Side-chain changes in a minibinder against SarZ

The target was the HTH-type transcriptional regulator SarZ, from Bacillota.

Target sequence: MDSFNKELNDILVDTFKIITKIEEISIKRTGHDLSVSEVHILESAADDQGKGRTITDIAEDLRITLPSVTVAINKLVKKGYVTKARDEADGRKVYVKLTEKGMQMDRVHRYFHKKLVSNIAAGLREDEKEALYNAMMKMNGFFEKRLLKERP

Starting binder sequence: SLGLQILRVMRRILKYMEQIEYHAFEFMAATAKFEDTMTALRENGGTEAQKEAARQELKTELARVEKLLAPVQKKHRAVVRELVELQKKQ

Here is the predicted structure of the unmutated complex.
């Protein structure tokens, strides 16, 4: 692997590690015993505008399998973050709703991310914000192109 | 090369973002603890003195975290300025 390719690989690996660590620290500091994947499931369920989301909706939103969502939802039920309910009209539909504990976790985690963004942006000039945004968008574009190549 | 210089600066920026996150969560943890304390005081007939003590604890903790966060933010801004200068050379 030549010098450029090695450094690019190292930066990409480091980027994933840093982002993952930031999320793990965020969750740990809430005091809630949840994995990153469980938090993403919880947040997807919270985006329902109060109606509740089906397990299928959550799987589609997160682009993961129904069995994986079901396992994670069952863990969240056991931990007291969500409840499941069957639709009275269609017993095959299972809705997921946040408990009070689940709503508290969602609010705190969203607030942490909002504060993180404001702390990163603090004191940056507009040209500095643009430079940072452009660099991040190029990195995201690289990852998105690889994801699209891997899709059936 | 210029491409490698930009990548190295981006790595440094990401490391400062991690440090900002580390300190910024103390900010938000203190706020969440304060809200929980105030809720408990309201539900359990807490005194105004207890409520004021909670407010002062929050203020003290936020000031402590700000002192730790500010130097990291300053270093981060300096590295972002390096990125601006490198991108101008492209």
């Amino acid at each position: 692997m030549d010098s450029f390719n090695k450094e690019l690989n190292d930066i990409l690996v480091d980027t994933f590690k840093i982002i993952t660590k930031i999320e793990e620290i965020s969750i740990k500091r809430t005091g809630h015993d949840l994995s990153v994947s469980e938090v993403h499931i919880l947040e997807s369920a919270a985006d329902d505008q109060g109606k509740g989301r089906t397990i299928t909706d959550i799987a589609e939103d997160l682009r993961i399998t129904l069995p994986s969502v079901t396992v994670a939802i069952n863990k969240l039920v056991k931990k007291g973050y969500v409840t499941k309910a069957r639709d009275e009209a269609d017993g095959r539909k299972v809705y997921v709703k946040l408990t009070e504990k689940g709503m508290q976790m969602d609010r705190v985690h969203r607030y942490f991310h909002k504060k993180l963004v404001s702390n990163i942006a603090a004191g940056l000039r507009e040209d500095e914000k643009e430079a940072l945004y452009n660099a991040m968008m190029k990195m995201n574009g690289f990852f998105e192109k690889r994801l699209l190549k891997e899709r059936p | 090369s210029l491409g490698l210089q930009i990548l190295r600066v981006m790595r440094r920026i990401l490391k400062y973002m991690e440090q900002i996150e580390y300190h910024a969560f103390e900010f938000m943890a203190a706020t969440a603890k304060f809200e929980d304390t105030m809720t408990a005081l309201r539900e359990n007939g807490g005194t105004e003195a207890q409520k004021e003590a909670a407010r002062q604890e929050l203020k003290t903790e936020l000031a402590r975290v700000e002192k730790l966060l500010a130097p990291v933010q300053k270093k981060h801004r300096a590295v972002v300025r390096e990125l601006v200068e490198l991108q101008k050379k492209q």

All structures and binding changes described here were predicted by computation, and none was observed experimentally.

1. The first round changed binder glutamate 35, a first-helix residue with no steady target contact, to leucine. As far as binding went, the change was predicted to be beneficial, and it entered the parent sequence, the best design so far and the basis for the next round. The leucine only grazed target Val108, so removing a charge near that nonpolar residue may have mattered more than added packing.

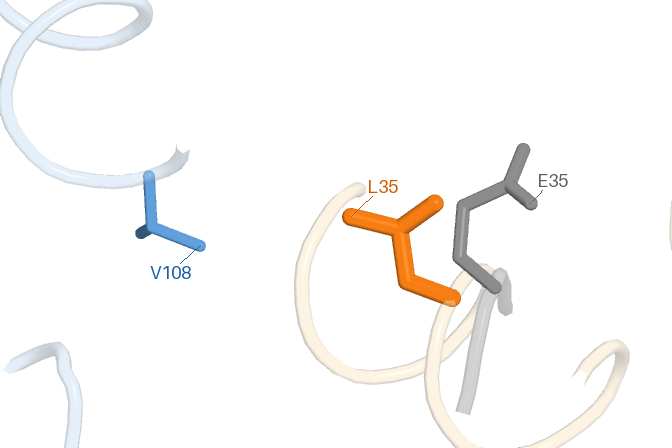
Binder glutamate 35 to leucine beside target Val108, with the old side chain gray, the new one orange and target residues blue. Throughout, dashed lines are the polar contacts of just the one model drawn; some don't hold up in repeat predictions, and the text doesn't count them.

2. Binder glutamine 73, which hydrogen-bonded from the second helix to the backbone of target Asn119, was changed to histidine. This compromised the predicted affinity and was not kept. The histidine variant could not be placed with confidence, so loss of the hydrogen bond was only a possible explanation.

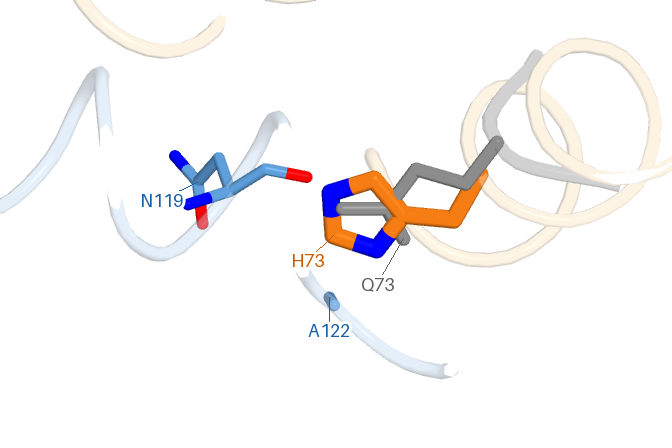
Binder glutamine 73 to histidine, with target Asn119 and Ala122.

3. Binder phenylalanine 25, lying in the first helix against target Ile25, Ser26, Arg29 and Phe112, was changed to isoleucine. The computed verdict was strongly stabilizing for binding, and the change joined the parent sequence. Isoleucine kept those partners and added target Ile22, while binder Tyr22 reached target Ile22 and Ile25, and binder Ala24 met target Leu116. The smaller hydrophobic side chain probably let the helix settle closer.

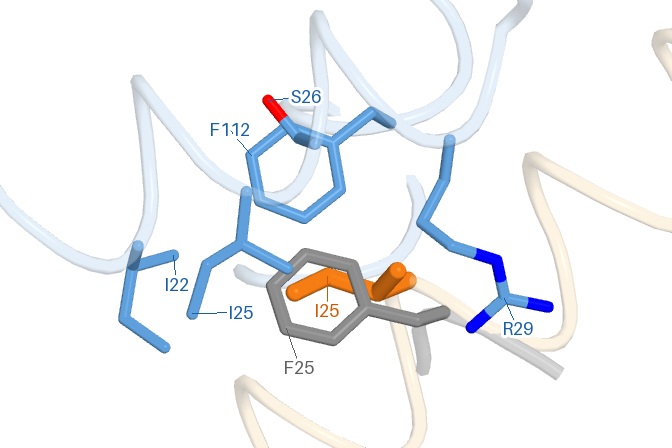
Binder phenylalanine 25 to isoleucine, among target Ile22, Ile25, Ser26, Arg29 and Phe112.

4. Binder glutamate 18, which rested on target Ile18, was changed to isoleucine. The variant was dropped, as it was predicted to bind worse. Isoleucine touched the same residue, but contacts shifted elsewhere: the binder gained some with target Arg29, Thr30 and Leu132 and lost some with target Ile25, Tyr111 and Phe112. The local contact did not explain the result.

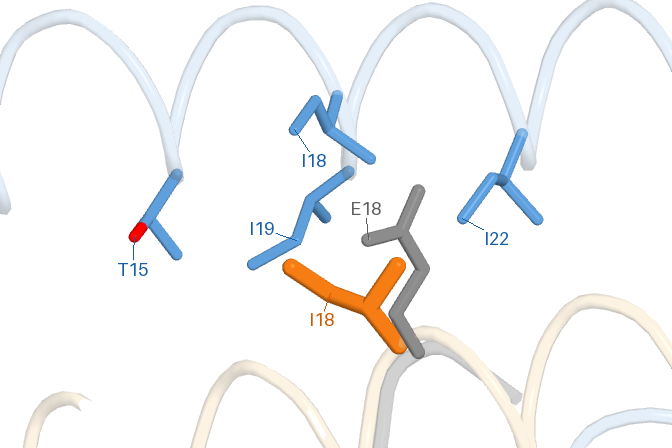
Binder glutamate 18 to isoleucine, with target Thr15, Ile18, Ile19 and Ile22.

5. This round changed binder glutamate 21 to methionine, glutamate 26 to aspartate and phenylalanine 27 to glutamine. The first had touched target Ile22 and Leu116, the second had formed a salt bridge with target Arg29, and the third had lain against target Tyr111 and Lys115. For predicted binding, the set was beneficial, and all three entered the parent sequence. Methionine and aspartate kept the old partners, glutamine hydrogen-bonded to target Asn119, and binder Leu14 gained contact with target Asp14, Thr15 and Ile18. Methionine plausibly suited its nonpolar neighbors better than a carboxylate had, but no single change could be credited.

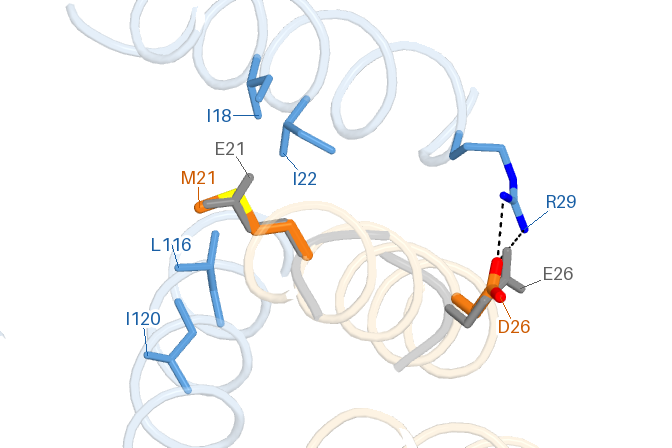
Binder glutamate 21 to methionine and glutamate 26 to aspartate, with target Ile22, Arg29 and Leu116.

6. Binder methionine 28, nestled among target Ser26, Arg29, Thr30, Val108 and Phe112, was changed to arginine. Introduced into the binder, arginine lowered the modelled affinity and was rejected. It reached target Tyr111 but lost Ser26 and Arg29, and binder Ala29 also parted from target Arg29. A positive charge probably fitted poorly in a partly nonpolar site bordered by another arginine.

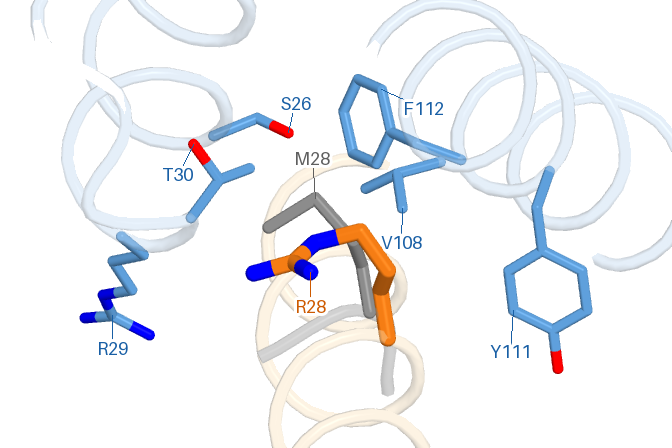
Binder methionine 28 to arginine, among target Ser26, Arg29, Thr30, Val108, Tyr111 and Phe112.

7. Binder methionine 28, with the same neighbors, was next changed to tyrosine. The prediction classed this as destabilizing for binding, so methionine stayed. Tyrosine held the old partners except target Arg29, and binder Ala24 lost target Lys115, although distant contacts formed with target Ile120 and Met136. A rigid ring may have followed this surface less well than a flexible chain.

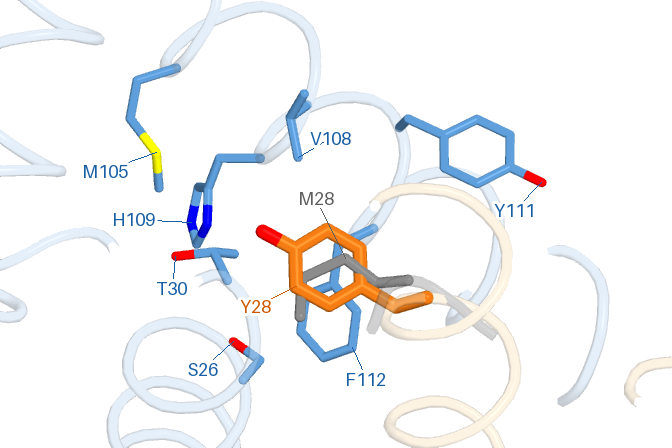
Binder methionine 28 to tyrosine, with target Ser26, Thr30, Val108 and Phe112.

8. This round changed binder glutamine 27 to tyrosine, methionine 28 to tryptophan and leucine 62 to valine. Glutamine had bonded to target Asn119, methionine had filled the site just described, and leucine had brushed target Tyr111 from the second helix. The variant was discarded, with far worse predicted binding. Tyrosine traded the hydrogen bond for contact with target Lys115, tryptophan exchanged target Ser26 for Tyr111, and valine made no steady contact. Binder Ala24 and Ala32 also lost packing, suggesting that the larger rings held the helix away, though the three effects could not be separated.

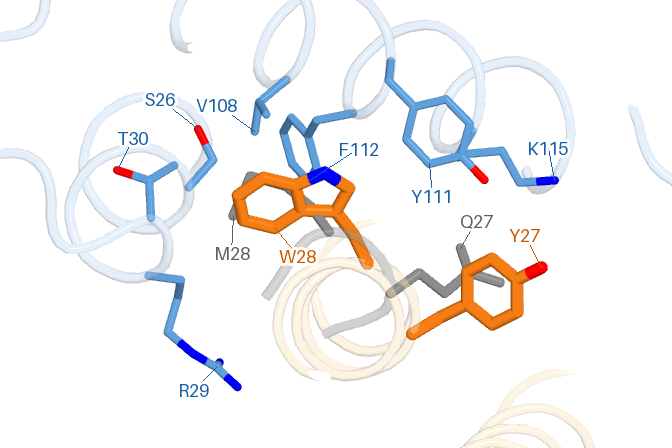
Binder methionine 28 to tryptophan and glutamine 27 to tyrosine, with target Ser26, Val108, Tyr111, Phe112 and Lys115.

9. Binder aspartate 36, in marginal contact with target Thr30 and Gln104, was changed to alanine. Where predicted binding was concerned, this was neutral, and the parent sequence stood. Alanine had no lasting contact, which suggested that this edge position contributed little.

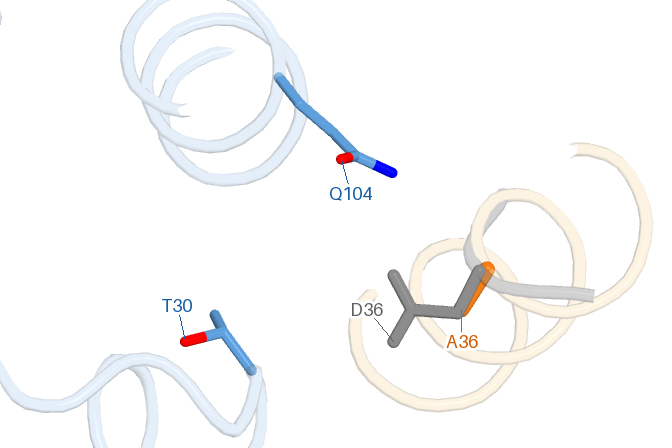
Binder aspartate 36 to alanine, with target Thr30 and Gln104.

10. Binder arginine 81, salt-bridged from the second helix to target Glu128 but close to target Arg125, was changed to glutamate. The computed affinity was conserved, and arginine was retained. Glutamate paired with target Arg125 and now sat near the like charge of Glu128. Either residue thus met both attraction and repulsion, probably leaving the balance similar.

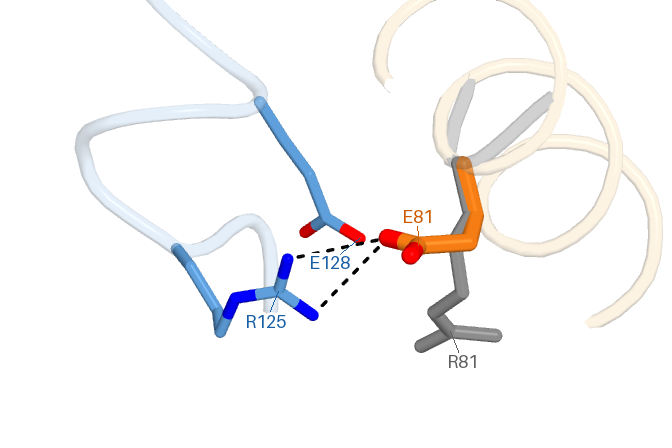
Binder arginine 81 to glutamate, with target Arg125 and Glu128.

11. Binder alanine 29, which touched target Arg29, was changed to glutamate. The predicted verdict was neutral for binding, and the change was not adopted. Glutamate kept the contact and added a salt bridge. That may have been worth little because pairing charges displaces their water, and binder Asp26 already engaged this arginine.

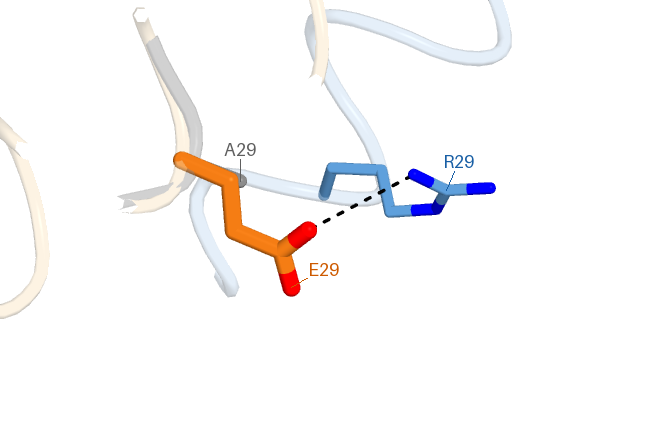
Binder alanine 29 to glutamate, beside target Arg29.

12. Binder glutamine 27, hydrogen-bonded to target Asn119, was changed to asparagine. This variant was one to drop, expected to bind worse. Asparagine lay against target Lys115 without the hydrogen bond, probably because its amide, on a chain one carbon shorter, could not reach.

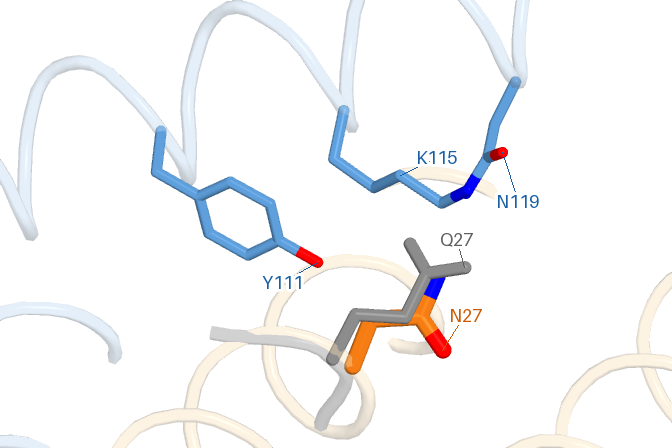
Binder glutamine 27 to asparagine, with target Tyr111, Lys115 and Asn119.

13. Binder leucine 69, which leaned on target Asn119 from the second helix, was changed to methionine. In terms of modelled binding the change was neutral, so leucine stayed. Methionine made the same contact, suggesting that either nonpolar chain could serve.

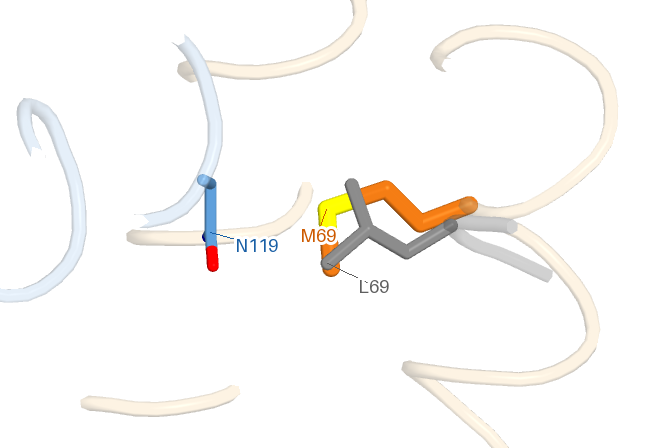
Binder leucine 69 to methionine, beside target Asn119.

14. This round changed binder leucine 7 to arginine, tyrosine 22 to isoleucine and isoleucine 25 to threonine. Leucine had touched target Phe4, Glu7, Leu8 and Ile11. The other two had shared target Ile22 and Ile25, with the isoleucine also meeting target Ser26, Arg29 and Phe112. Together the changes severely compromised the predicted affinity, and none was kept. Arginine lost target Leu8, the new isoleucine lost target Ile25, and threonine lost target Ile22 and Arg29. Thinner hydrophobic packing along the first helix was a likely cause, although no one change was isolated.

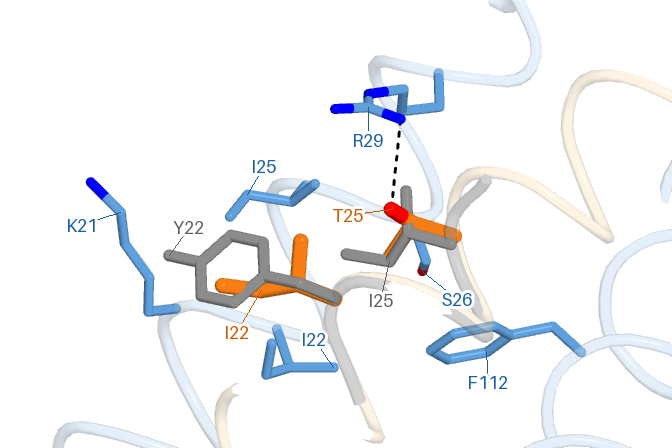
Binder isoleucine 25 to threonine and tyrosine 22 to isoleucine, with target Ile22, Ile25, Ser26, Arg29 and Phe112.

15. Binder leucine 35, which skimmed target Gln104 and Val108, was changed to isoleucine. The prediction rated it neutral for binding, and leucine remained. Isoleucine lightly touched the same residues and target Arg107, so branching seemed unimportant at such a loose contact.

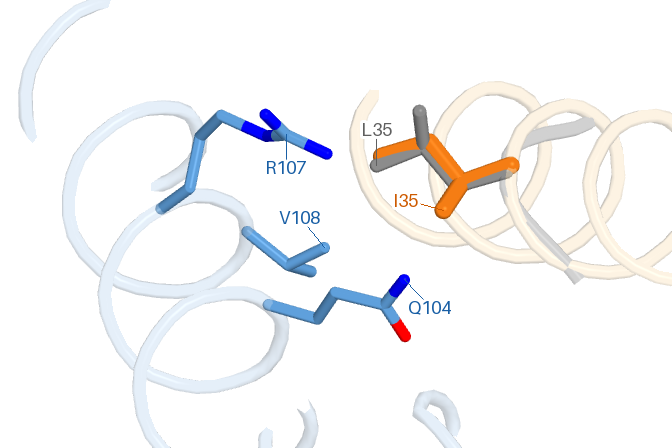
Binder leucine 35 to isoleucine, with target Gln104, Arg107 and Val108.

16. Binder glutamine 87, which rested on target Ala131 and hydrogen-bonded to its backbone, was changed to serine. The variant brought no predicted gain or loss and was set aside. Serine made no steady contact, implying that this bond near the binder's end was dispensable.

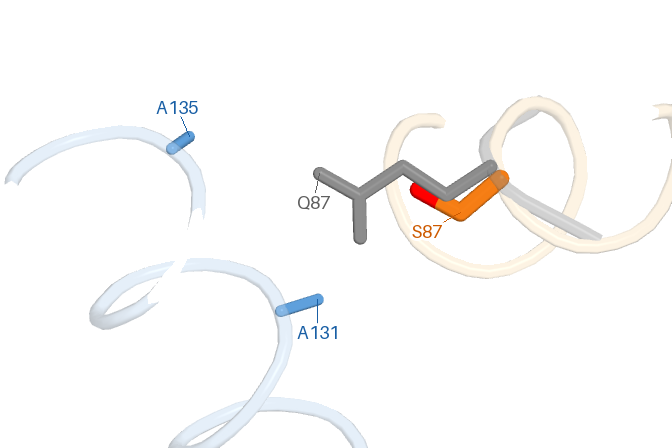
Binder glutamine 87 to serine, with target Ala131 and Ala135.

17. Binder arginine 11, which touched target Ile11 and formed salt bridges with target Glu7, Asp10 and Asp14, was changed to serine. As far as predicted binding went, this was neutral, and the parent sequence stood. Serine kept only target Ile11, and binder Leu14 lost some packing. Meanwhile binder Arg8 paired with target Glu7 and binder Leu4 reached target Phe4, which may have compensated.

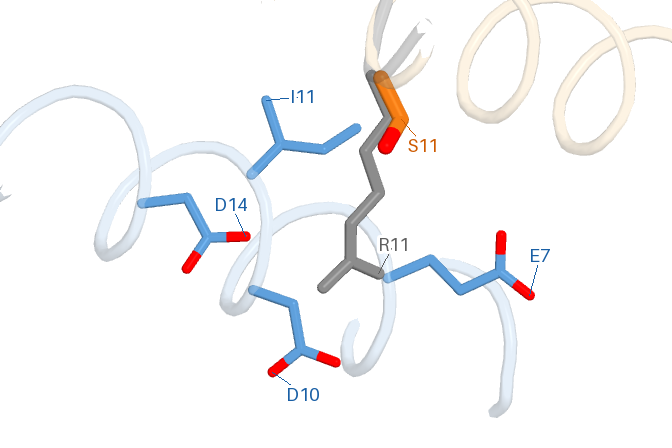
Binder arginine 11 to serine, with target Glu7, Asp10, Ile11 and Asp14.

The best design overall was the parent sequence from round 5, carrying Met21, Ile25, Asp26, Gln27 and Leu35. It had a confidently modelled interface and was predicted to bind far better than the starting binder.

Final sequence: SLGLQILRVMRRILKYMEQIMYHAIDQMAATAKFLDTMTALRENGGTEAQKEAARQELKTELARVEKLLAPVQKKHRAVVRELVELQKKQ

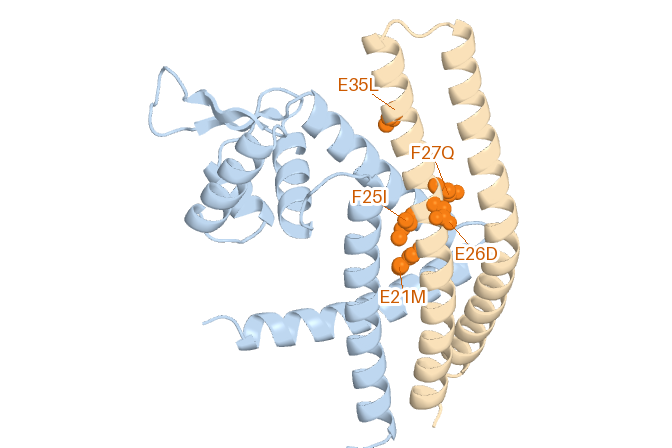
The final complex, with the target pale blue, the binder pale orange and side chains that differ from the start as orange spheres.

The predictions favored a largely hydrophobic face on the binder's first helix, centered on target Ile22, Ile25, Val108, Phe112 and Leu116. Binder position 25 did best with compact, nonpolar isoleucine, and position 28 with flexible, uncharged methionine. Position 35 preferred leucine or isoleucine to glutamate, while Met21 and Asp26 were supported only as part of a group. Binder Leu7, Leu14, Met17, Ile20 and Tyr22, with Val80 and Leu83 on the second helix, extended the packing but were never varied alone. Among polar residues, the predictions favored glutamines at binder positions 27 and 73, both hydrogen-bonded to target Asn119.

In the binder, the predictions disfavored arginine or an aromatic ring at 28, isoleucine at 18, asparagine at 27, histidine at 73, and the combined loss of packing at 7, 22 and 25. They were largely indifferent to the salt bridges removed, added or reversed at 11, 29 and 81, so close hydrophobic fit and well-placed amides appeared to count for more than extra charge pairs.